Designing a minibinder against a glyoxalase-like protein

The target is a glyoxalase-like domain-containing protein from Actinomycetes.

Target sequence: MSSPVIATVVFPARNFDAGVQAWSTVFGTGPTFSSNGVERQPGDADFAVFKTADIEIGLTSLPWVDEPLVLLDTDDIEARRQELIDAGAVGLGEVADGSLAPLGTAPVTNGNPTTGIVEVPGARLAVIELANGNRLGLRQTLPEQSGRRDPR

Starting binder sequence: PSEEEREERRIKKAIRDLIRDNLFAFMLGLGDFEDEDSTPEELEAEKYYFLHRWFLIKVRGTDNPKEKEIFSKAAEWSLKKHEEIERRLRQ

A model of the two together, with the target as the first chain:
């Protein structure tokens, strides 16, 4: 049995610029990358990523991220998700108002309507709610579907 | 405006909507293959390649002919944009 790997923690930032400044002070550098630079509108939520040697720190103004969210890496997101559901967790899906809701209670706007798994290039993502109410993310990196065409 | 200009506006709207509506997945998926050594221009090129790949997923994921059309055009436009930036980087 391998230990779970935490590769990412995402923090809420209601004042995004102040949050970026605070975390830049912690790391001694600005974010590695952020949501600006590609087709954006004023008023859109923001997201920044600080990559460290061991872990990524995300920072976002997305409304449904209202407490720190840990993402665990997995080789098999379907199996890992089902294991946690069998242990009492509830799968979540993004719904029309931009919030997360338990799967089956409203139509999802993103991802698989049964599992809530979202597929993007190179990765699959899911969010679940543990029995105590805490939320947890799952991430599977997909081999051969990485976004990089040219490593160097 | 010309037909090409109207189409480009539709494509850019599709891109904005995709990013806005899926920001969490966009940033975390993009982060999986971004190299921390990348320059801002390299990151911009990789964002467009990521969008190209994502719109291809969106094409496969819809039965609506209008959506298939705009997502296919957005995928093609994104790849062309990626290639344009890549050519500048090689100079």
């Amino acid at each position: 049995m391998s230990s779970p790997v935490i590769a990412t923690v995402v923090f809420p930032a209601r004042n995004f610029d102040a949050g970026v400044q605070a975390w830049s002070t912690v790391f001694g550098t600005g974010p590695t990358f952020s949501s600006n630079g590609v087709e954006r509108q004023p008023g859109d939520a923001d997201f920044a990523v600080f990559k460290t040697a061991d872990i990524e720190i995300g920072l976002t103004s997305l409304p449904w991220v209202d407490e720190p969210l840990v993402l665990l890496d997995t080789d098999d997101i379907e199996a890992r998700r089902q294991e946690l559901i069998d242990a009492g967790a509830v799968g979540l899906g993004e719904v029309a108002d931009g919030s997360l809701a338990p799967l089956g209670t409203a139509p999802v706007t993103n991802g698989n309507p049964t599992t809530g798994i979202v597929e993007v290039p190179g990765a699959r993502l899911a969010v679940i709610e543990l029995a105590n109410g805490n939320r947890l993310g799952l991430r599977q990196t997909l081999p051969e579907q990485s976004g990089r065409r040219d490593p160097r | 405006p010309s037909e090409e200009e109207r189409e480009e506006r539709r494509i850019k709207k599709a891109i904005r909507d995709l990013i806005r509506d899926n920001l969490f997945a966009f940033m975390l998926g993009l982060g999986d293959f971004e190299d921390e050594d990348s320059t801002p221009e390299e990151l911009e090129a990789e964002k467009y390649y990521f969008l190209h790949r994502w719109f291809l997923i969106k094409v496969r994921g819809t039965d609506n002919p209008k959506e298939k059309e705009i997502f296919s055009k957005a995928a093609e436009w994104s790849l062309k944009k990626h290639e344009e930036i890549e050519r500048r980087l090689r100079q």

Every structure and binding outcome here comes from prediction, and none has been measured.

True or false: mutating Ala25 to Ser weakens the binder's predicted hold on the target.

Result: False; predicted binding barely shifts, and the starting design remains the incumbent, the best so far. Ala25, in the binder's second helix, only grazes target Val118, Val120 and Leu125. Serine adds a hydroxyl and brushes target Asn110 too, but its contacts stay light.

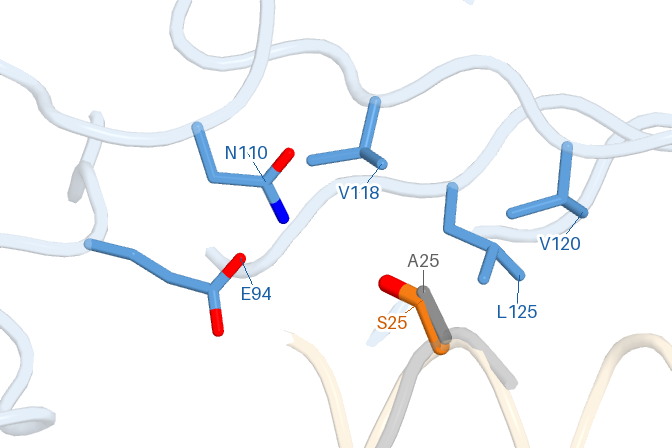
Binder Ala25 (gray) to Ser (orange), with target residues including Asn110, Val118, Val120 and Leu125 in blue. These views use one predicted model apiece and draw its polar contacts as dashes; the description keeps to bonds found in a majority of the models.

Would you expect Met27 to Ile to help this binder engage the target?

Result: No, it is predicted to hinder engagement, so methionine stays. From the second helix, Met27 lies against target Phe33, Ser34, Ser35 and Phe47. Isoleucine reaches target Val49 but gives up Phe33 and Ser35, suggesting that the longer, flexible chain fits better in this version of the interface.

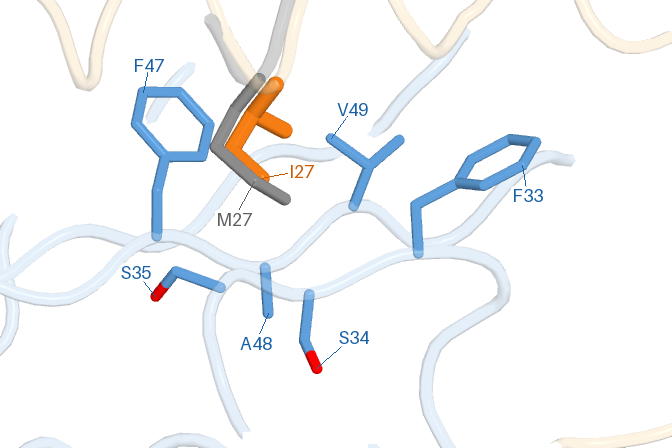
Binder Met27 to Ile, with target Phe33, Ser34, Ser35, Phe47 and Val49.

Tag the Leu30 to Phe mutant with one of: better, worse, tie.

Result: Better in the prediction, and it becomes the incumbent. Leu30, in the second helix, has no lasting contact with the target, whereas phenylalanine meets target Phe33. Pairing these aromatic rings plausibly buries more nonpolar surface. Hydrogen bonds also appear elsewhere, to target Gln41 and Asn110, and may contribute.

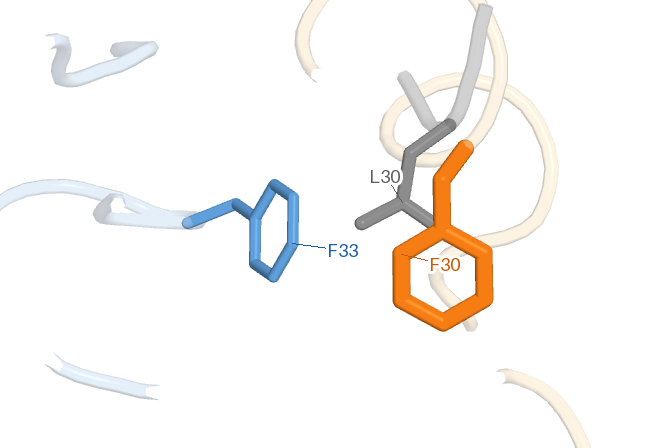
Binder Leu30 to Phe, with target Phe33.

True or false: Asp21 to Asn makes for a weaker predicted binder.

Result: False; computed binding is about level, and Asp21 is retained. At the end of the first helix, either residue hydrogen-bonds to target Asn110 through its own backbone, which may be why the side chain's charge matters little.

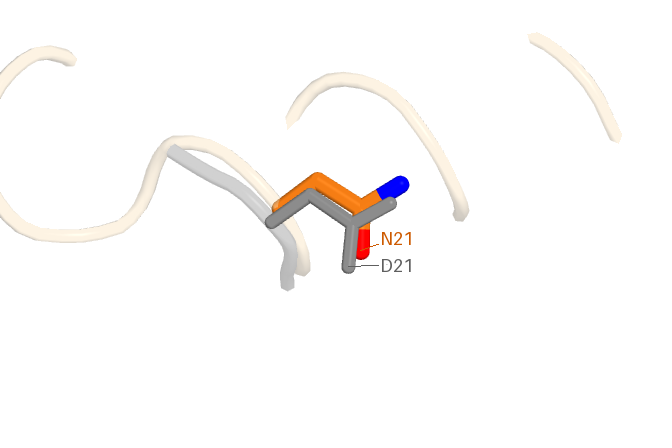
Binder Asp21 to Asn, with no target residue near enough to be drawn.

Would you expect Phe24 to Glu to improve engagement?

Result: No, predicted engagement is far worse, and the mutant is dropped. Phe24, in the second helix, nestles among target Val10, Phe47, Leu62, Trp64, Leu69 and Leu71. Glutamate makes no stable contact, and the binder shifts on the target. Burying a charge in such an oily pocket is probably too costly.

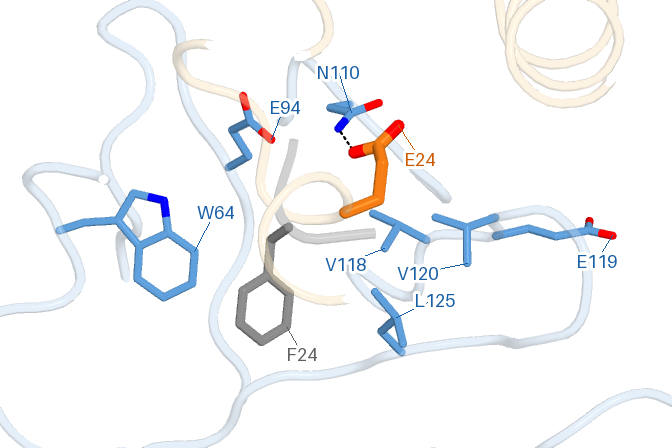
Binder Phe24 to Glu, with target residues including Trp64, Asn110, Val118 and Leu125.

Is Phe50 to Met better, worse or a tie?

Result: Worse, by a large predicted margin, so the incumbent stands. In the third helix, Phe50 covers Val120 and Pro121 of the target, while methionine holds only Pro121. A flexible chain seems a poor substitute for a broad, flat ring here.

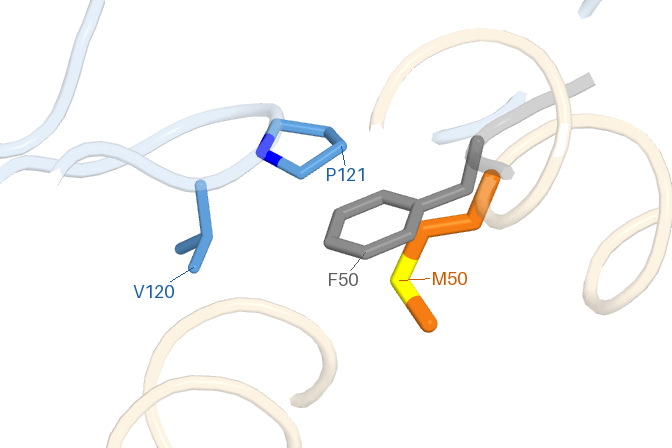
Binder Phe50 to Met, with target Val120 and Pro121.

True or false: Phe50 to Leu weakens predicted binding.

Result: True, modelled binding becomes much weaker, and phenylalanine stays. Leucine also keeps target Pro121 and loses Val120, and hydrogen bonds to target Gln41 and Asn110 disappear elsewhere. Being hydrophobic is apparently not enough at this position.

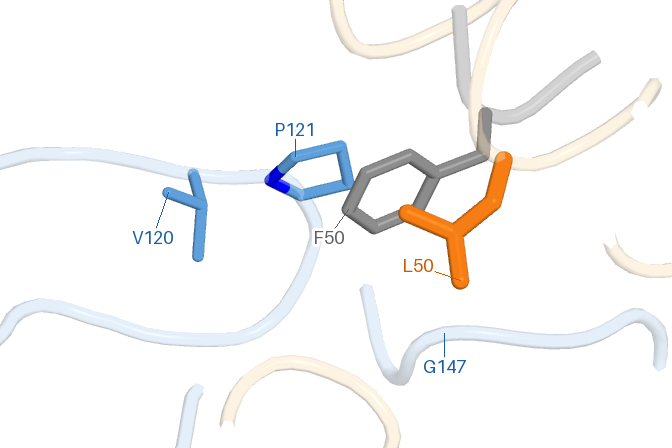
Binder Phe50 to Leu, with target Val120, Pro121 and Gly147.

Would you expect Glu34 to Val to help the binder?

Result: Yes, it is predicted to help, and it joins Phe30 in the incumbent. Glu34, in the loop after the second helix, rests against target Thr32 and Phe33, while valine only skims Thr32. That reduced contact does not explain the gain. The effect may be indirect, since binder Leu28 now reaches target Val10 and Leu71.

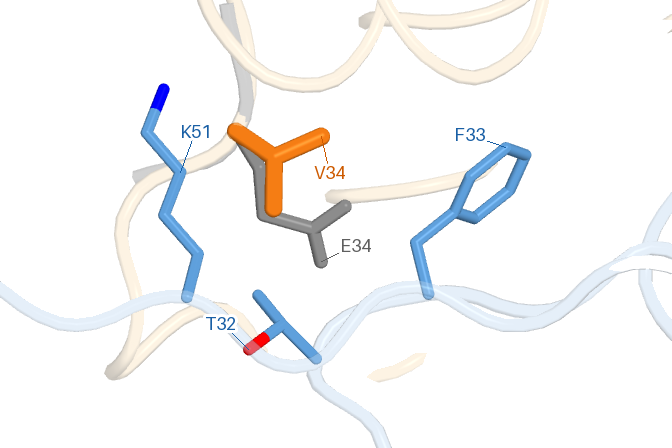
Binder Glu34 to Val, with target Thr32, Phe33 and Lys51.

Which tag fits Gly29 to Leu: better, worse or tie?

Result: Worse, as computed, so glycine is kept. Gly29, in the second helix, lightly touches target Val120, Pro121 and Ala123. Leucine presses against Val120 and Ala123, but binder Phe24 loses target Phe47 and Leu71. The added bulk may nudge the helix out of its preferred seat.

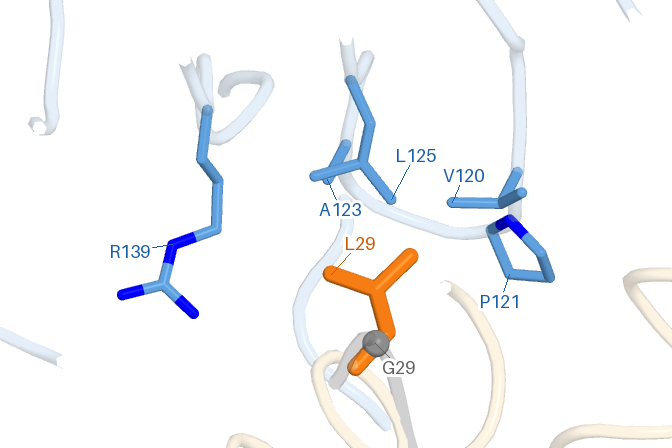
Binder Gly29 to Leu, with target residues including Val120, Pro121 and Ala123.

True or false: Phe50 to Ile lowers predicted affinity.

Result: True, the mutant is predicted to bind more weakly and is set aside. Isoleucine retains target Pro121 but not Val120, like methionine and leucine, again suggesting that the ring's reach matters. Their shared contact pattern does not explain why this penalty is smaller.

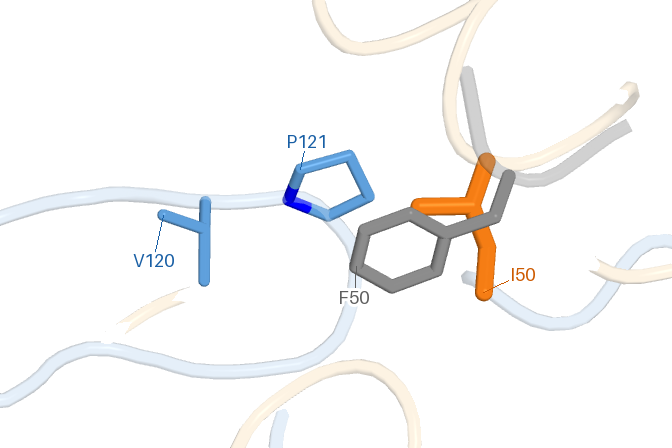
Binder Phe50 to Ile, with target Val120 and Pro121.

Should Phe26 to Asn help the binder engage its target?

Result: No, it is expected to hinder engagement, and Phe26 stays. This second-helix ring leans on target Phe33 and Val38, whereas asparagine finds no consistent partner. The small polar group probably leaves that nonpolar surface less well covered.

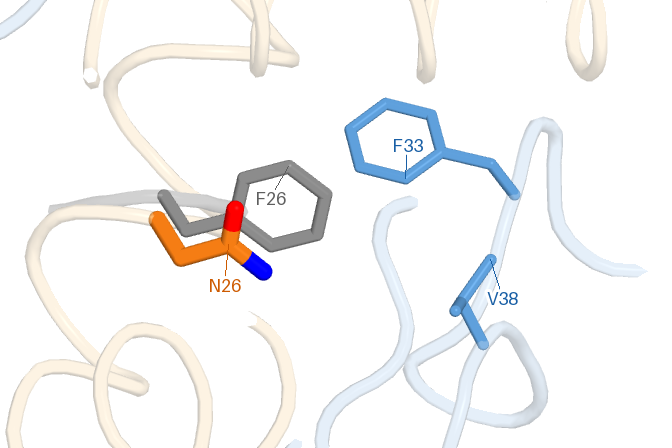
Binder Phe26 to Asn, with target Phe33 and Val38.

Tag the Trp54 to Tyr mutant as better, worse or a tie.

Result: A predicted tie, leaving the incumbent unchanged. Either ring sits against target Val120 and Pro121 from the third helix, so the smaller aromatic seems sufficient. Binder Phe50 loses target Val120 in this mutant without evident cost, a caution against explaining position 50 by that contact alone.

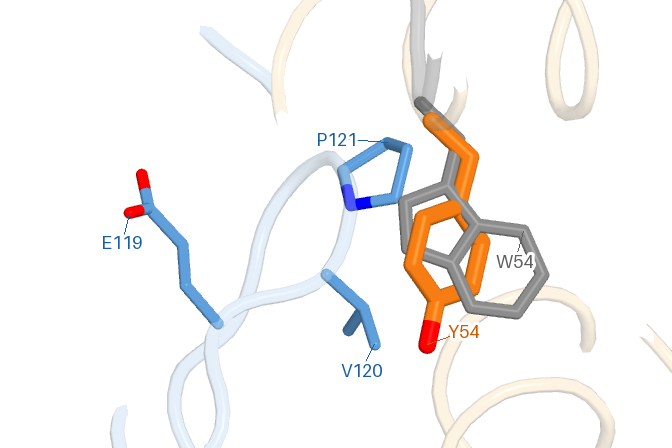
Binder Trp54 to Tyr, with target Glu119, Val120 and Pro121.

True or false: Leu28 to Val gives a weaker binder in the prediction.

Result: False, predicted binding grows stronger, and Val28 is carried forward. Leu28, in the second helix, contacts target Val10, Phe47, Leu71 and Leu125. Valine releases the first two and settles against target Arg139, keeping the backbone hydrogen bond to it. The shorter chain may let its neighbors repack: binder Phe26 gains target Phe47, and binder Met27 gains target Val10 and Thr60, although some other contacts lapse.

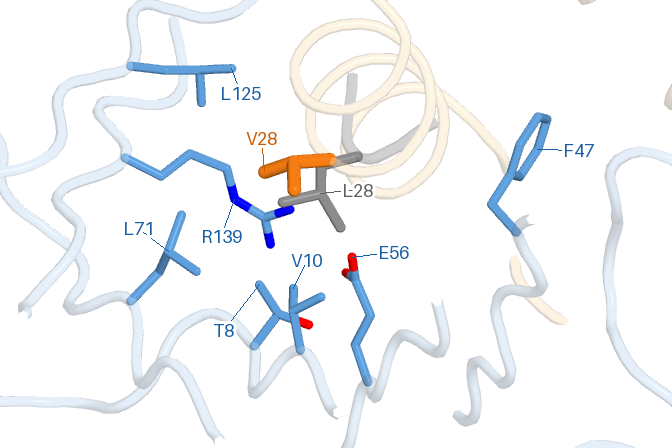
Binder Leu28 to Val, with target Val10, Phe47, Leu71, Leu125 and Arg139.

Would you expect Met27 to Val to aid engagement?

Result: No, modelled engagement seems unaffected, and methionine remains. Met27 now touches target Val10, Phe47, Val49, Gly58 and Thr60, of which valine keeps only Phe47. The contacts do not explain the tie. Isoleucine fared worse here in an earlier incumbent, so tolerance may depend on the surrounding residues.

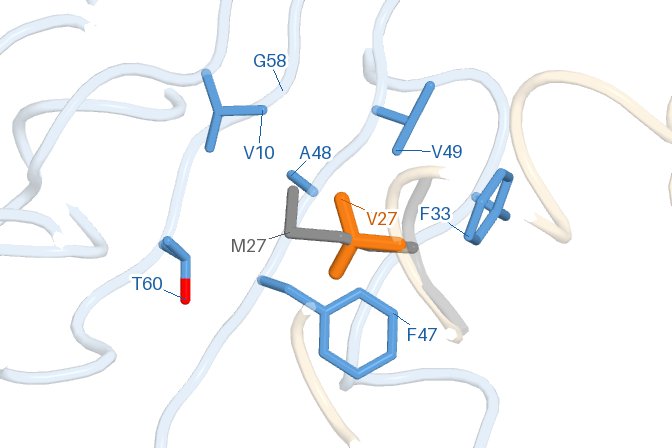
Binder Met27 to Val, with target Val10, Phe47, Val49, Gly58 and Thr60.

Does Leu23 to Tyr rate as better, worse or a tie?

Result: Worse by prediction, so it is not kept. Leu23, at the start of the second helix, fits against target Ala45, Phe47 and Leu62. Tyrosine keeps these and adds Asp44, but binder Val28 loses its hydrogen bond to target Arg139, and binder Asp32 comes near the like-charged target Glu56. The larger ring may unsettle the far end of the helix.

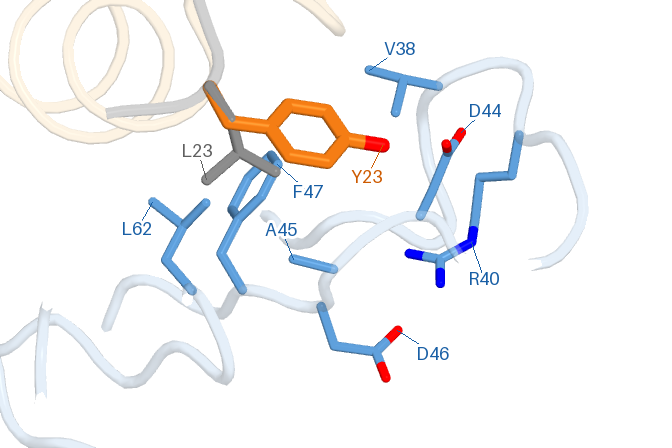
Binder Leu23 to Tyr, with target Asp44, Ala45, Phe47 and Leu62.

True or false: Phe24 to Pro weakens computed binding.

Result: True, computed binding is far weaker, and the incumbent holds. Phe24 here contacts target Val10, Trp64, Leu69 and Leu71, while proline reaches only Leu62 and Trp64. As with glutamate, the pocket is probably left underfilled, and proline's constrained backbone may also disturb the helix.

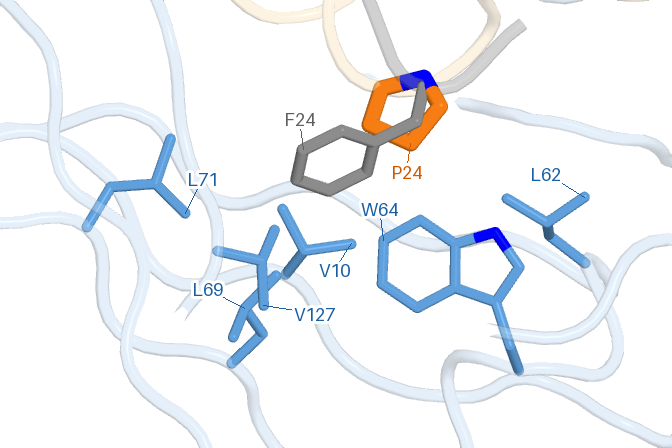
Binder Phe24 to Pro, with target Val10, Leu62, Trp64, Leu69 and Leu71.

Would you expect Asp32 to Asn to help?

Result: No, predicted engagement hardly changes, and aspartate stays. Late in the second helix, Asp32 forms a salt bridge with target Arg139 and a hydrogen bond with target Thr141. Asparagine loses the bridge but still touches both, keeps the hydrogen bond and adds another to the backbone of target Gly122, which may compensate.

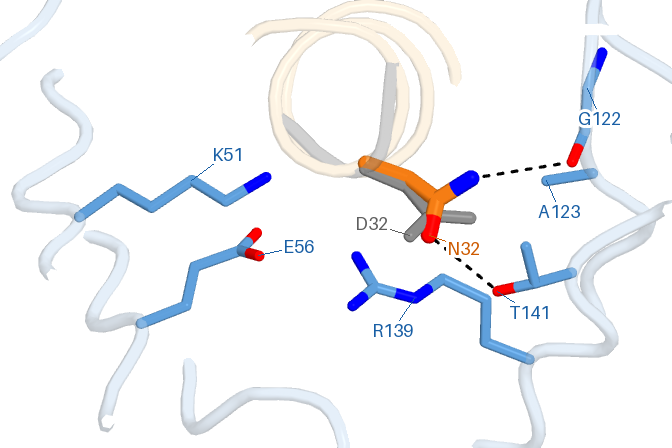
Binder Asp32 to Asn, with target residues including Gly122, Arg139 and Thr141.

Tag the Phe50 to Tyr mutant: better, worse or tie?

Result: Worse in the model, so Phe50 is retained. Tyrosine stays against target Pro121 and hydrogen-bonds to its backbone, yet loses target Val120. Accommodating the hydroxyl may move the ring, suggesting that exact fit matters even among aromatics.

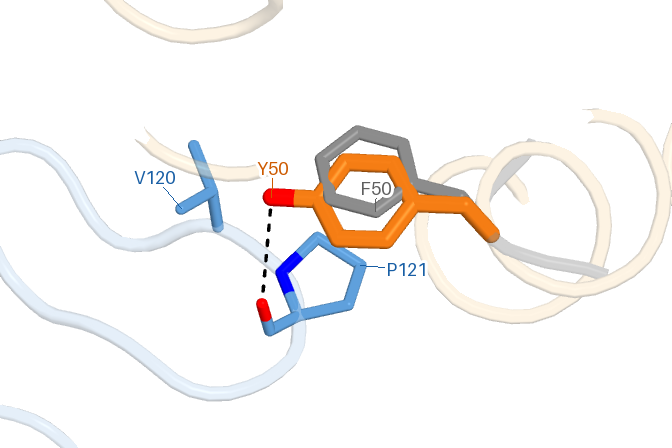
Binder Phe50 to Tyr, with target Val120 and Pro121.

The best design overall combines Leu28 to Val, Leu30 to Phe and Glu34 to Val. It is predicted to be far better than the start, and its interface is modelled with confidence.

Final binder sequence: PSEEEREERRIKKAIRDLIRDNLFAFMVGFGDFVDEDSTPEELEAEKYYFLHRWFLIKVRGTDNPKEKEIFSKAAEWSLKKHEEIERRLRQ

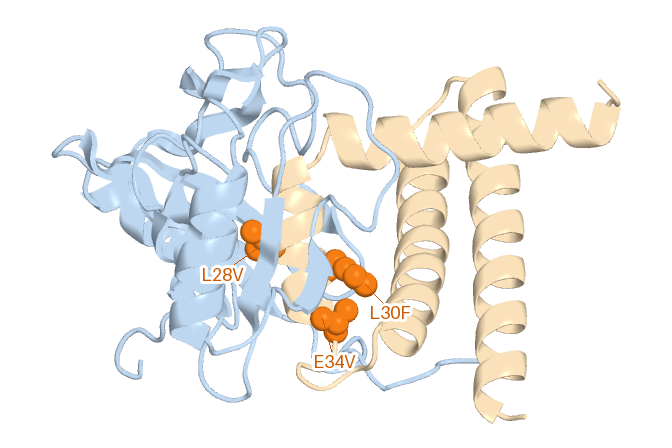
The final complex, with the target pale blue, the binder pale orange and the changed side chains Val28, Phe30 and Val34 as orange spheres.

What does this target want from a binder? The predictions favor a largely hydrophobic second helix laid across the target's strands. Binder Phe24 fills the pocket of target Val10, Trp64, Leu69 and Leu71, binder Phe26 covers target Val38 and Phe47, and binder Phe30 meets target Phe33. From the third helix, they favor aromatic rings over target Val120 and Pro121: phenylalanine at binder position 50, and tryptophan or tyrosine at 54.

Elsewhere on the binder, they favor leucine at 23 and valine at 28 and 34. In that setting, methionine or valine serves at 27, and aspartate or asparagine at 32, facing target Arg139 and Thr141. They argue against a negative charge or proline at 24, a small polar residue at 26, extra bulk at 23 or 29, isoleucine at 27 in the starting design, and every replacement tried for Phe50.